Q: What is the target, and where does the binder meet it?

A: It is an HMA domain-containing protein from Phytohabitans suffuscus, and the sequence may be just one domain of it. The binder, a nanobody, meets a mostly helical surface with neighbouring loops. All structures and binding effects here are computed, not measured.

Q: Here are the sequences, numbered sequentially rather than by an antibody scheme.

Target: MPAAFSLTVAGMTTAFTAMDVVSIVENLPGVHRAQASVPAGRVVVDADPAGIDPHTLAAVLTTAGYPSLLEQP

Starting nanobody: EVQLVESGGGLVQPGGSLRLSCAASGYTSGILAMGWYRQAPGKGREFVAAISRGGRTAYADSVKGRFTISRDNSKNTVYLQMNSLRAEDTAVYYCAALARLGGPTEYWGQGTQVTVSS

Folding the sequences together gives this model.
Amino acid sequence: MPAAFSLTVAGMTTAFTAMDVVSIVENLPGVHRAQASVPAGRVVVDADPAGIDPHTLAAVLTTAGYPSLLEQP
Amino acid sequence: EVQLVESGGGLVQPGGSLRLSCAASGYTSGILAMGWYRQAPGKGREFVAAISRGGRTAYADSVKGRFTISRDNSKNTVYLQMNSLRAEDTAVYYCAALARLGGPTEYWGQGTQVTVSS
């Protein structure tokens, strides 16, 4: 079943960094789409939790240089 | 380091077209996205368009349908085709690139003037 996961993303301060964040996340298996907000410092990810652990989203972005935390629902 | 060089700016009449180019040199293997910002006199820099290494594009609402960004990866060059130009498009256009050098880092060109005037 698809679900939406919200993450706080540090360092996503321009359209370029937002584009990079979305690209990273949308290339992960189980992710359908991602939508970034630079003013909010947040990305919302539509994904199938059977296909990807939501904590993997935060770990991958953090490794890419965007320190990230999965937000509580 | 990444160096960016813009060209193609100039004076054009309303409704006209220009094509900007930006060539990247230096550490180009780390470039993740390239694109353009612009700055009109007395205003802040405004995002115009970007293209990722994979070919994804993004545009400011004010230029959608009129501007097209493209990339030639073999030359590390991006192009901005600007059609149906208006007076409000008058600005210095800056090429910009996002590169990963330990973490994401943005680089900027020196800018090229675009003037849309009768």
């Amino acid at each position: 079943m698809p679900a939406a996961f919200s993450l706080t993303v540090a360092g996503m301060t321009t359209a370029f960094t937002a584009m990079d964040v979305v690209s990273i996340v949308e290339n992960l298996p189980g992710v359908h789409r991602a939508q970034a907000s630079v003013p909010a410092g947040r990305v919302v990810v539509d994904a199938d939790p059977a296909g990807i652990d939501p904590h993997t989203l935060a770990a991958v972005l953090t490794t890419a240089g965007y320190p990230s935390l999965l937000e509580q629902p | 380091e990444v160096q960016l060089v813009e060209s193609g700016g100039g004076l054009v009449q309303p409704g006209g077209s220009l094509r900007l180019s930006c060539a990247a040199s230096g550490y180009t293997s780390g470039i993740l996205a390239m694109g353009w910002y612009r700055q009109a006199p007395g205003k802040g820099r405004e995002f115009v368009a970007a293209i990722s290494r994979g070919g994804r594009t993004a545009y400011a609402d004010s230029v959608k349908g009129r501007f097209t960004i493209s990339r030639d990866n073999s030359k590390n060059t991006v192009y901005l085709q600007m059609n149906s130009l208006r007076a409000e498009d008058t600005a210095v256009y800056y090429c910009a690139a996002l590169a990963r050098l330990g973490g994401p880092t943005e680089y900027w060109g020196q800018g090229t003037q675009v003037t849309v005037s009768s």

How do they fit together?

A: The target's helical Phe16 lies against the binder's Tyr37, Phe47, Ala50, Ala96 and Leu98. In the binder's CDR3 loop, Arg100 forms a salt bridge with target Asp20, Pro104 rests against target Gly65 and Tyr66, and Glu106 hydrogen-bonds to target Thr14. Every change is made to the binder, and each mutant is built on and compared with the working design, the best so far.

Q: What happens with arginine 56 to glutamine in CDR2, together with arginine 100 to tyrosine in CDR3?

A: The mutant is predicted to bind worse, and its placement is uncertain. Arg56 only skims target Met19 and Glu26, but Arg100 has the Asp20 salt bridge and a hydrogen bond to the target's Ala64 backbone. Uncharged tyrosine cannot form that bridge, a plausible cause, though the pairing leaves it unproven.

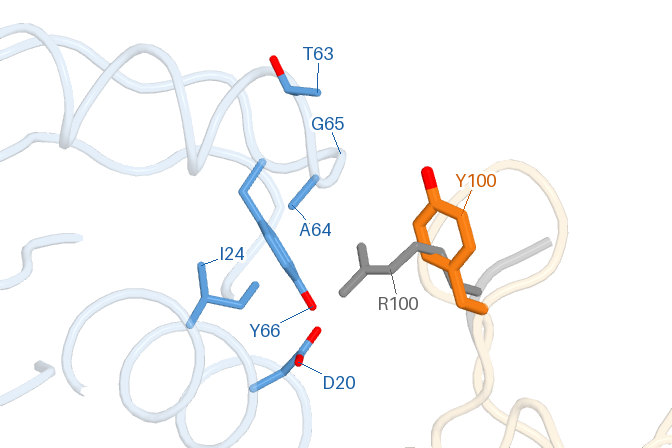
Arginine 100 to tyrosine near Asp20 and Ala64, with the old side chain gray, the new one orange and target residues blue. Throughout, dashed lines are the polar contacts of just the one model drawn; the discussion ignores those that don't recur across predictions.

Q: And glycine 35 to asparagine, in CDR1?

A: That brings a large predicted loss. Gly35 lies just within reach of target Phe16, and the mutant finds no reliable position. Glycine has no side chain, so adding one may crowd the space the ring needs.

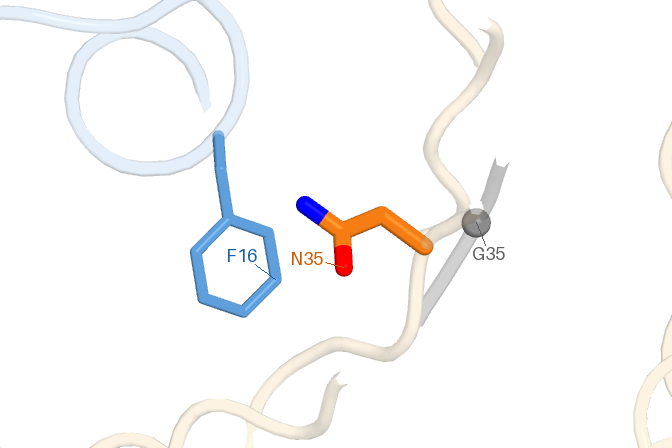
Glycine 35 to asparagine, with target Phe16.

Q: What about glutamate 106 to arginine, in CDR3?

A: Predicted affinity holds about level. Glutamate lies against target Thr14 and hydrogen-bonds to it, whereas arginine only grazes it. Meanwhile, binder Ala33 gains contact with target Phe16. That hydrogen bond seems dispensable here, but Glu106 stays.

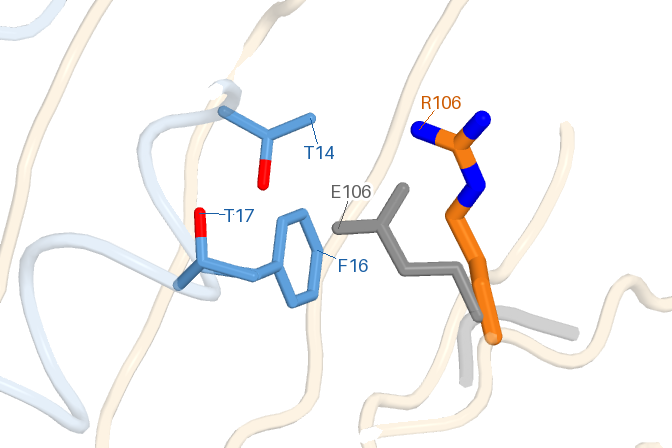
Glutamate 106 to arginine, with target Thr14, Phe16 and Thr17.

Q: How does serine 52 to threonine fare with threonine 57 to asparagine, both in CDR2?

A: Predicted binding is essentially unchanged. Thr52, with its extra methyl group, sits against target Met19, which serine only brushes. Asn57 comes lightly into contact with Met19, and binder Ala58 settles against it too. These additions bring no evident benefit, and neither change is kept.

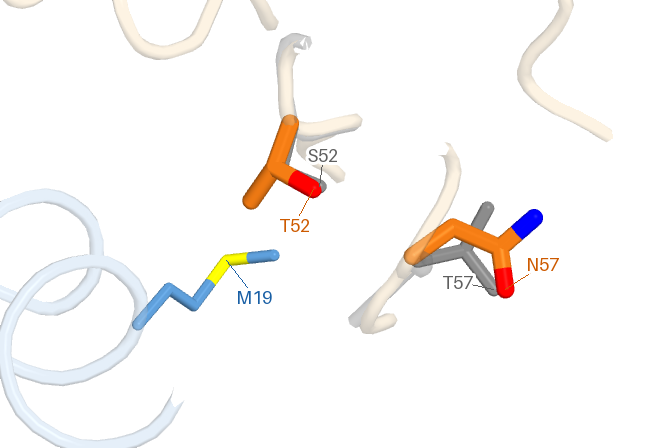
Serine 52 to threonine and threonine 57 to asparagine, with target Met19.

Q: Take glycine 35 to aspartate in CDR1, with serine 52 to arginine in CDR2.

A: The pair is predicted to destabilize the complex greatly, leaving no dependable arrangement. The small originals lightly touch target Phe16 and Met19, respectively. Both replacements bring bulk and charge near hydrophobic side chains. The asparagine result makes position 35 a suspect, but Arg52 may contribute.

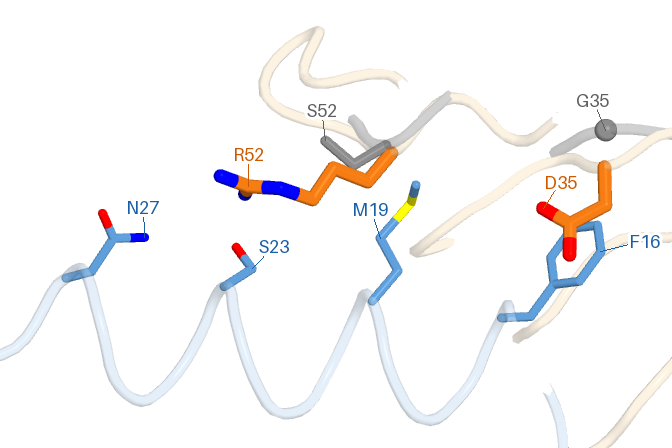
Glycine 35 to aspartate and serine 52 to arginine, laid onto the working design's pose, with target Phe16 and Met19.

Q: What does arginine 56 to valine do?

A: It makes little predicted difference and is not adopted. Valine retains the faint contact with target Met19 and loses the one with Glu26. The positive charge seems unnecessary here, which points toward position 100 in the earlier double mutant, although valine is not glutamine.

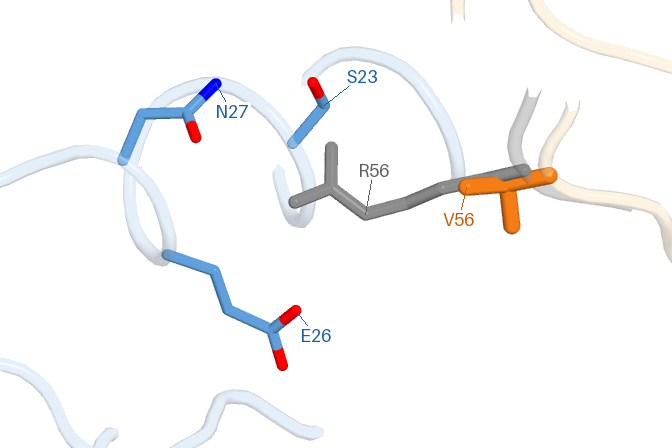
Arginine 56 to valine, with target Ser23, Glu26 and Asn27.

Q: And leucine 98 to serine, in CDR3?

A: Predicted affinity falls steeply. Leu98 nestles against target Phe16, Thr17 and Asp20, and the serine mutant cannot be placed with confidence. A short, polar side chain probably leaves this central space unfilled.

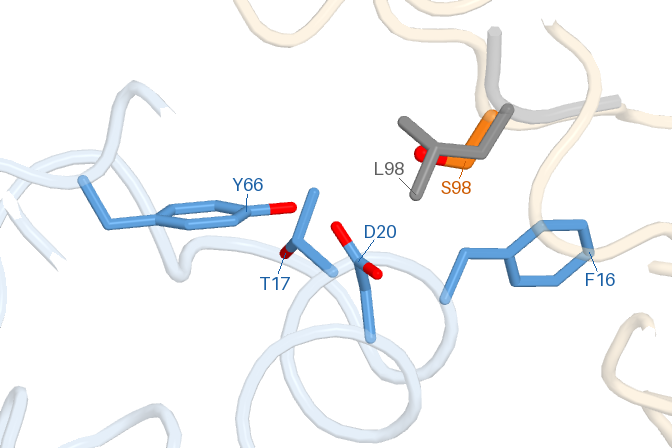
Leucine 98 to serine, with target Phe16, Thr17, Asp20 and Tyr66.

Q: Suppose leucine 98 to serine comes with arginine 100 to tryptophan.

A: This mutant is predicted to bind far worse, with no settled position on the target. It gives up both leucine's hydrophobic bulk and the charge that pairs with target Asp20. Since Ser98 alone gives a large predicted loss, tryptophan's own effect is unclear.

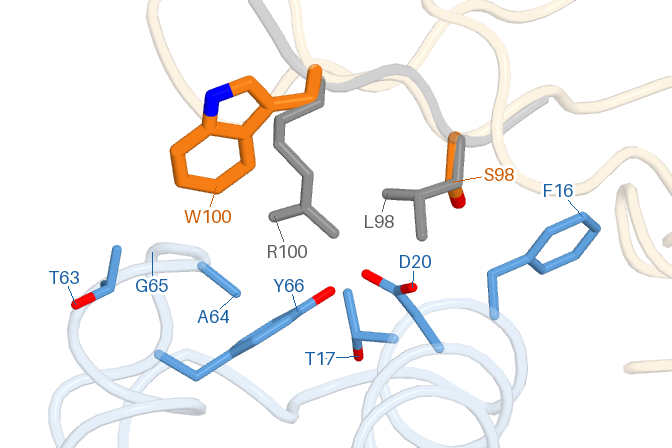
Leucine 98 to serine and arginine 100 to tryptophan, laid onto the working design's pose, with target Phe16, Asp20 and Ala64.

Q: What about threonine 57 to serine, in CDR2?

A: There is no appreciable predicted gain or loss. Threonine has no consistent target contact, and serine just reaches target Met19. The position looks peripheral, and Thr57 remains.

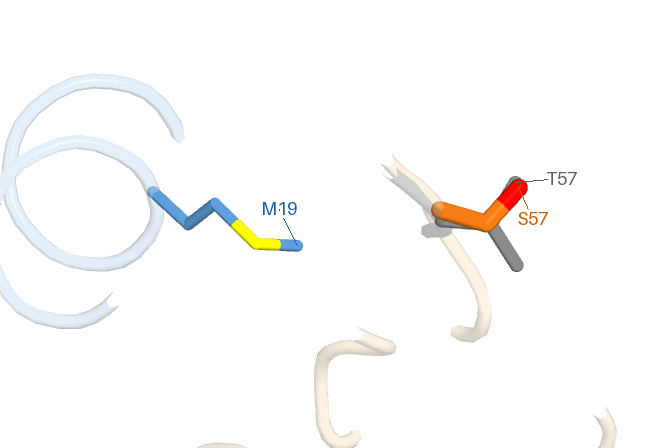
Threonine 57 to serine, with target Met19.

Q: And leucine 32 to alanine, in CDR1?

A: Predicted affinity hardly moves. Both side chains make only glancing contact with target Asp20, so leucine's extra carbons apparently add little. The starting sequence is still the working design.

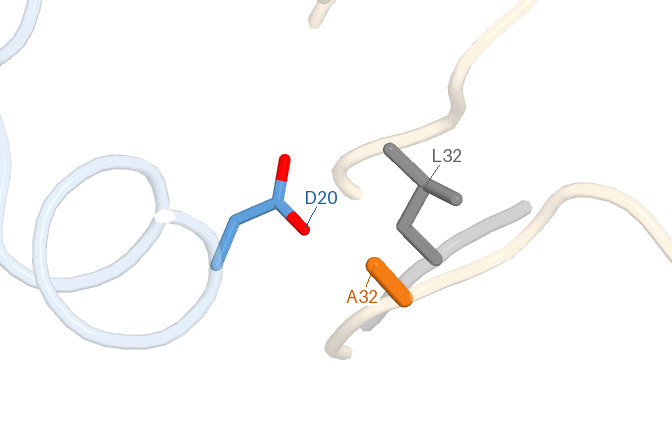
Leucine 32 to alanine, with target Asp20.

Q: How does leucine 98 to methionine fare?

A: It is predicted to diminish binding. Leucine's fit against target Phe16, Thr17 and Asp20 gives way to an uncertain arrangement. Methionine is hydrophobic, which may explain a smaller loss than with serine, but its flexible, unbranched chain may fill the space less well.

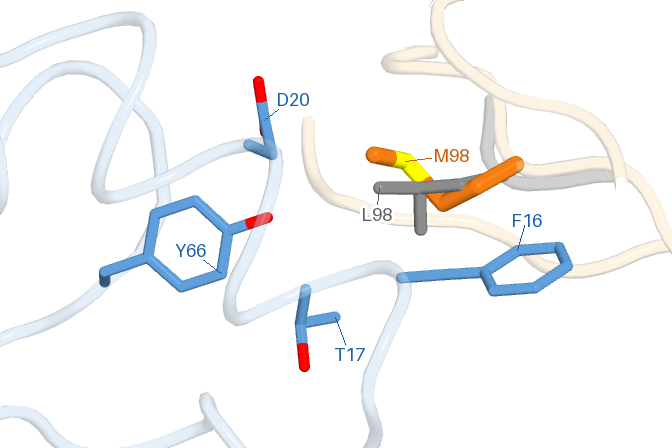
Leucine 98 to methionine, with target Phe16, Thr17, Asp20 and Tyr66.

Q: What comes of alanine 33 to proline, in CDR1?

A: The complex is predicted to be about as stable as before, so alanine stays. Alanine only brushes target Phe16, while proline's ring sits against both Phe16 and Met19. The contacts do not explain why this brings no benefit.

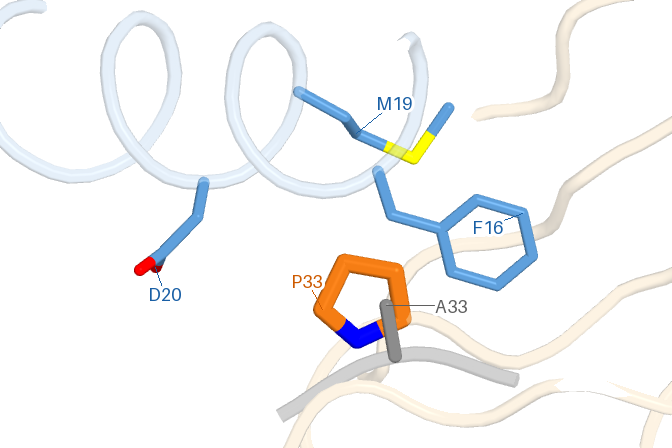
Alanine 33 to proline, with target Phe16, Met19 and Asp20.

Q: Consider leucine 32 to isoleucine in CDR1, with glycine 103 to leucine in CDR3.

A: The pair yields a predicted gain, and both changes enter the working design. Ile32 rests against target Asp20, which leucine only grazes, perhaps because it branches nearer the backbone. Leu103 lightly meets target Gly65, where glycine has no consistent contact. Neither is tested alone, so the credit cannot be divided.

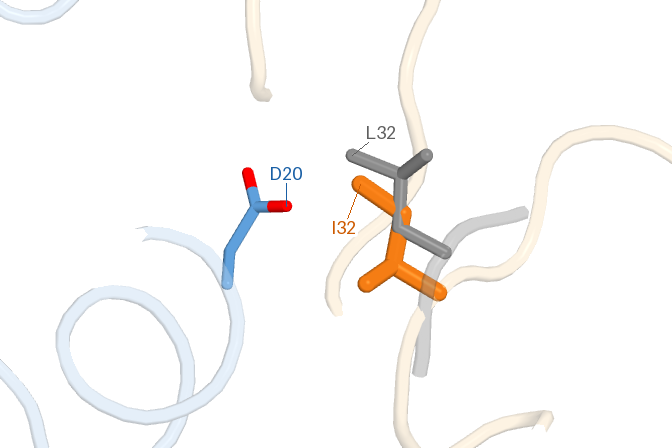
Leucine 32 to isoleucine, with target Asp20.

Q: What about methionine 34 to arginine in CDR1, with glutamate 106 to aspartate in CDR3?

A: Predicted affinity falls. Position 34 keeps its slight contact with target Phe16, but the shorter Asp106 loses hold of target Thr14. Arg106 also gives up that hydrogen bond with no predicted cost, so this alone is a weak explanation. Residue 34 usually points into a nanobody's core, where a charge could be disruptive, but the two effects are not separated.

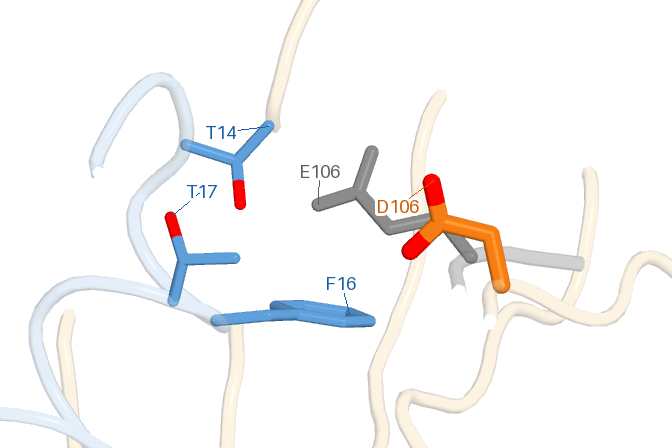
Glutamate 106 to aspartate, with target Thr14, Phe16 and Thr17.

Q: And proline 104 to phenylalanine, in CDR3?

A: The mutant is predicted to bind much worse. In the working design, proline lies against target Tyr66, while the phenylalanine version has no trustworthy placement. The larger ring may not fit, or the loop may need proline's rigidity.

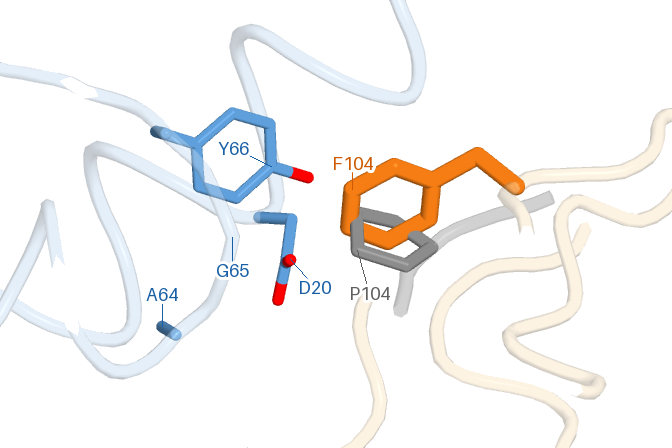
Proline 104 to phenylalanine, with target Ala64, Gly65 and Tyr66.

Q: What does alanine 33 to isoleucine do?

A: It is predicted to boost binding and is carried forward. Ala33 has no consistent target contact in the working design, whereas isoleucine reaches target Phe16, Met19 and Asp20. Binder Pro104 also settles against target Gly65. A branched hydrophobic side chain may fill this space better than alanine or proline, though proline is tested on an earlier design.

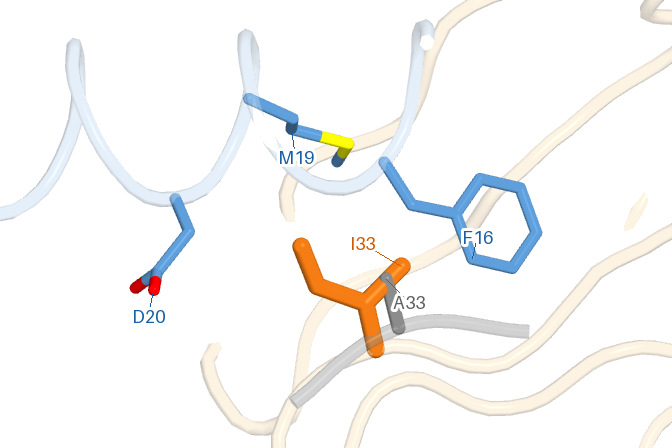
Alanine 33 to isoleucine, with target Phe16, Met19 and Asp20.

Q: Take leucine 98 to phenylalanine with leucine 103 to methionine, both in CDR3.

A: They are predicted to destabilize the complex severely, and its arrangement becomes unclear. Leu98 fits against target Phe16, Thr17 and Asp20, while Leu103 merely skims Gly65. Given the serine and methionine results at 98, a poorly fitting aromatic ring is the likelier cause, though Met103 cannot be cleared.

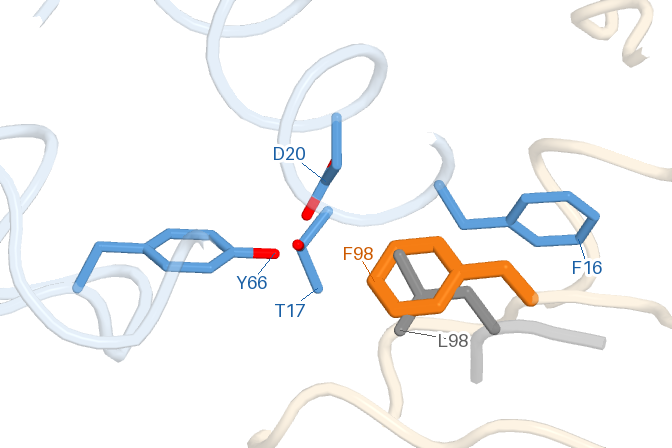
Leucine 98 to phenylalanine, with target Phe16, Thr17, Asp20 and Tyr66.

Q: How about glycine 35 to tyrosine?

A: Predicted affinity drops sharply, and no convincing placement emerges. Tyrosine puts a bulky ring where glycine just touches target Phe16. Every mutant with a side chain here, whether amide, acidic or aromatic, shows a large predicted loss, suggesting a lack of room.

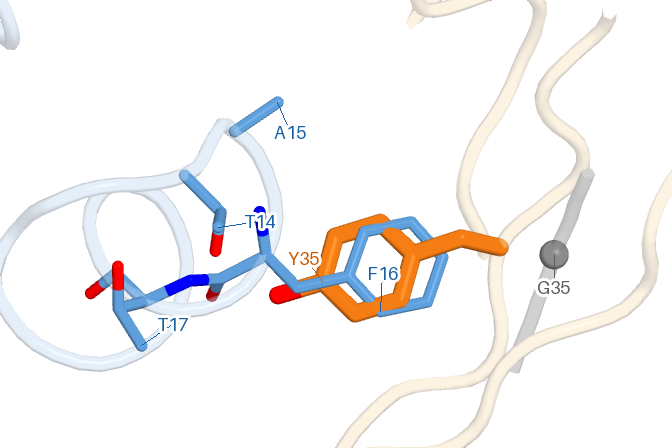
Glycine 35 to tyrosine, laid onto the working design's pose, with target Thr14, Ala15, Phe16 and Thr17.

Q: And alanine 96 to glycine, at the base of CDR3?

A: This is predicted to stabilize the complex, and it joins the working design. Alanine presses against target Phe16, while glycine hardly meets it. The ring gains contact with binder Trp108 and loses it with Phe47, both framework residues. Removing a methyl group may let Phe16 shift into a better seat.

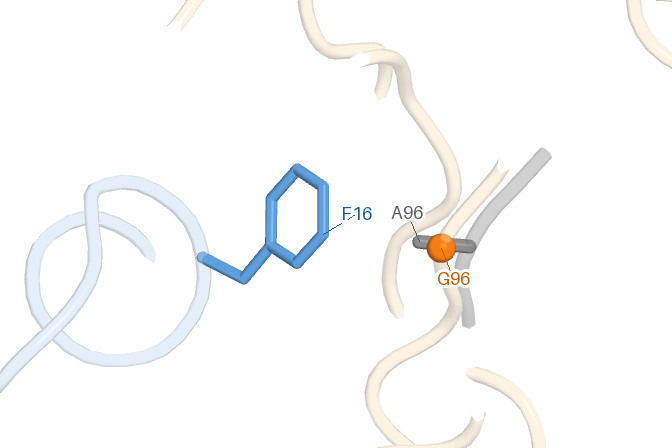
Alanine 96 to glycine, with target Phe16.

Q: Which design comes out best overall?

A: The one combining leucine 32 to isoleucine, alanine 33 to isoleucine, alanine 96 to glycine and glycine 103 to leucine. It is predicted to bind far better than the start, with a confidently modelled interface.

Final nanobody: EVQLVESGGGLVQPGGSLRLSCAASGYTSGIIIMGWYRQAPGKGREFVAAISRGGRTAYADSVKGRFTISRDNSKNTVYLQMNSLRAEDTAVYYCGALARLGLPTEYWGQGTQVTVSS

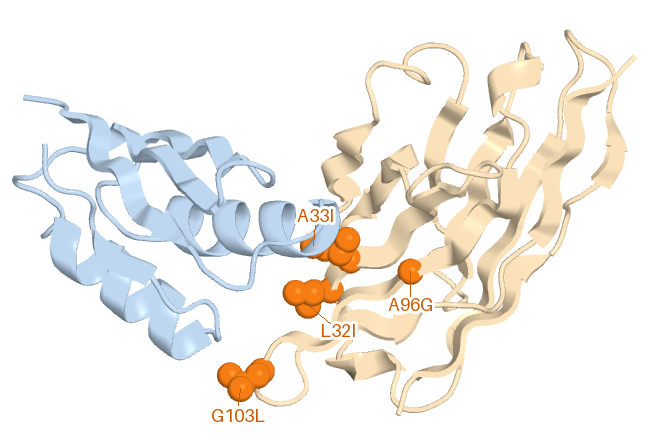
The whole final complex, with the target pale blue, the binder pale orange and side chains that differ from the start as orange spheres.

Q: So what does this target want from a binder?

A: The predictions favor a roomy hydrophobic pocket for target Phe16. The binder's Ile33, Tyr37, Ala50, Leu98 and Trp108 line it, while glycines at 35 and 96 appear to leave space. Ile33 and Ala50 also cover target Met19, Phe47 lies against target Ala15, and Tyr37 hydrogen-bonds to the Ala15 backbone.

Around the pocket, they favor a positively charged Arg100 that reaches target Asp20 and the Ala64 backbone, although it is never changed alone. Compact Pro104 suits target Gly65 and Tyr66, and hydrophobic Ile32 and Leu103 are supported as a pair. The binder's Arg56 ends up in a salt bridge with target Glu26, and Glu106 keeps its hydrogen bond to Thr14, but each tolerates a replacement in the starting design.

The predictions argue against adding a side chain at 35, replacing leucine at 98 or putting phenylalanine at 104, and more tentatively against removing the charge at 100 or introducing one at 34. Extra contact alone, as with Thr52 or Pro33, need not raise predicted affinity; how well the side chains fit around Phe16 appears to matter more.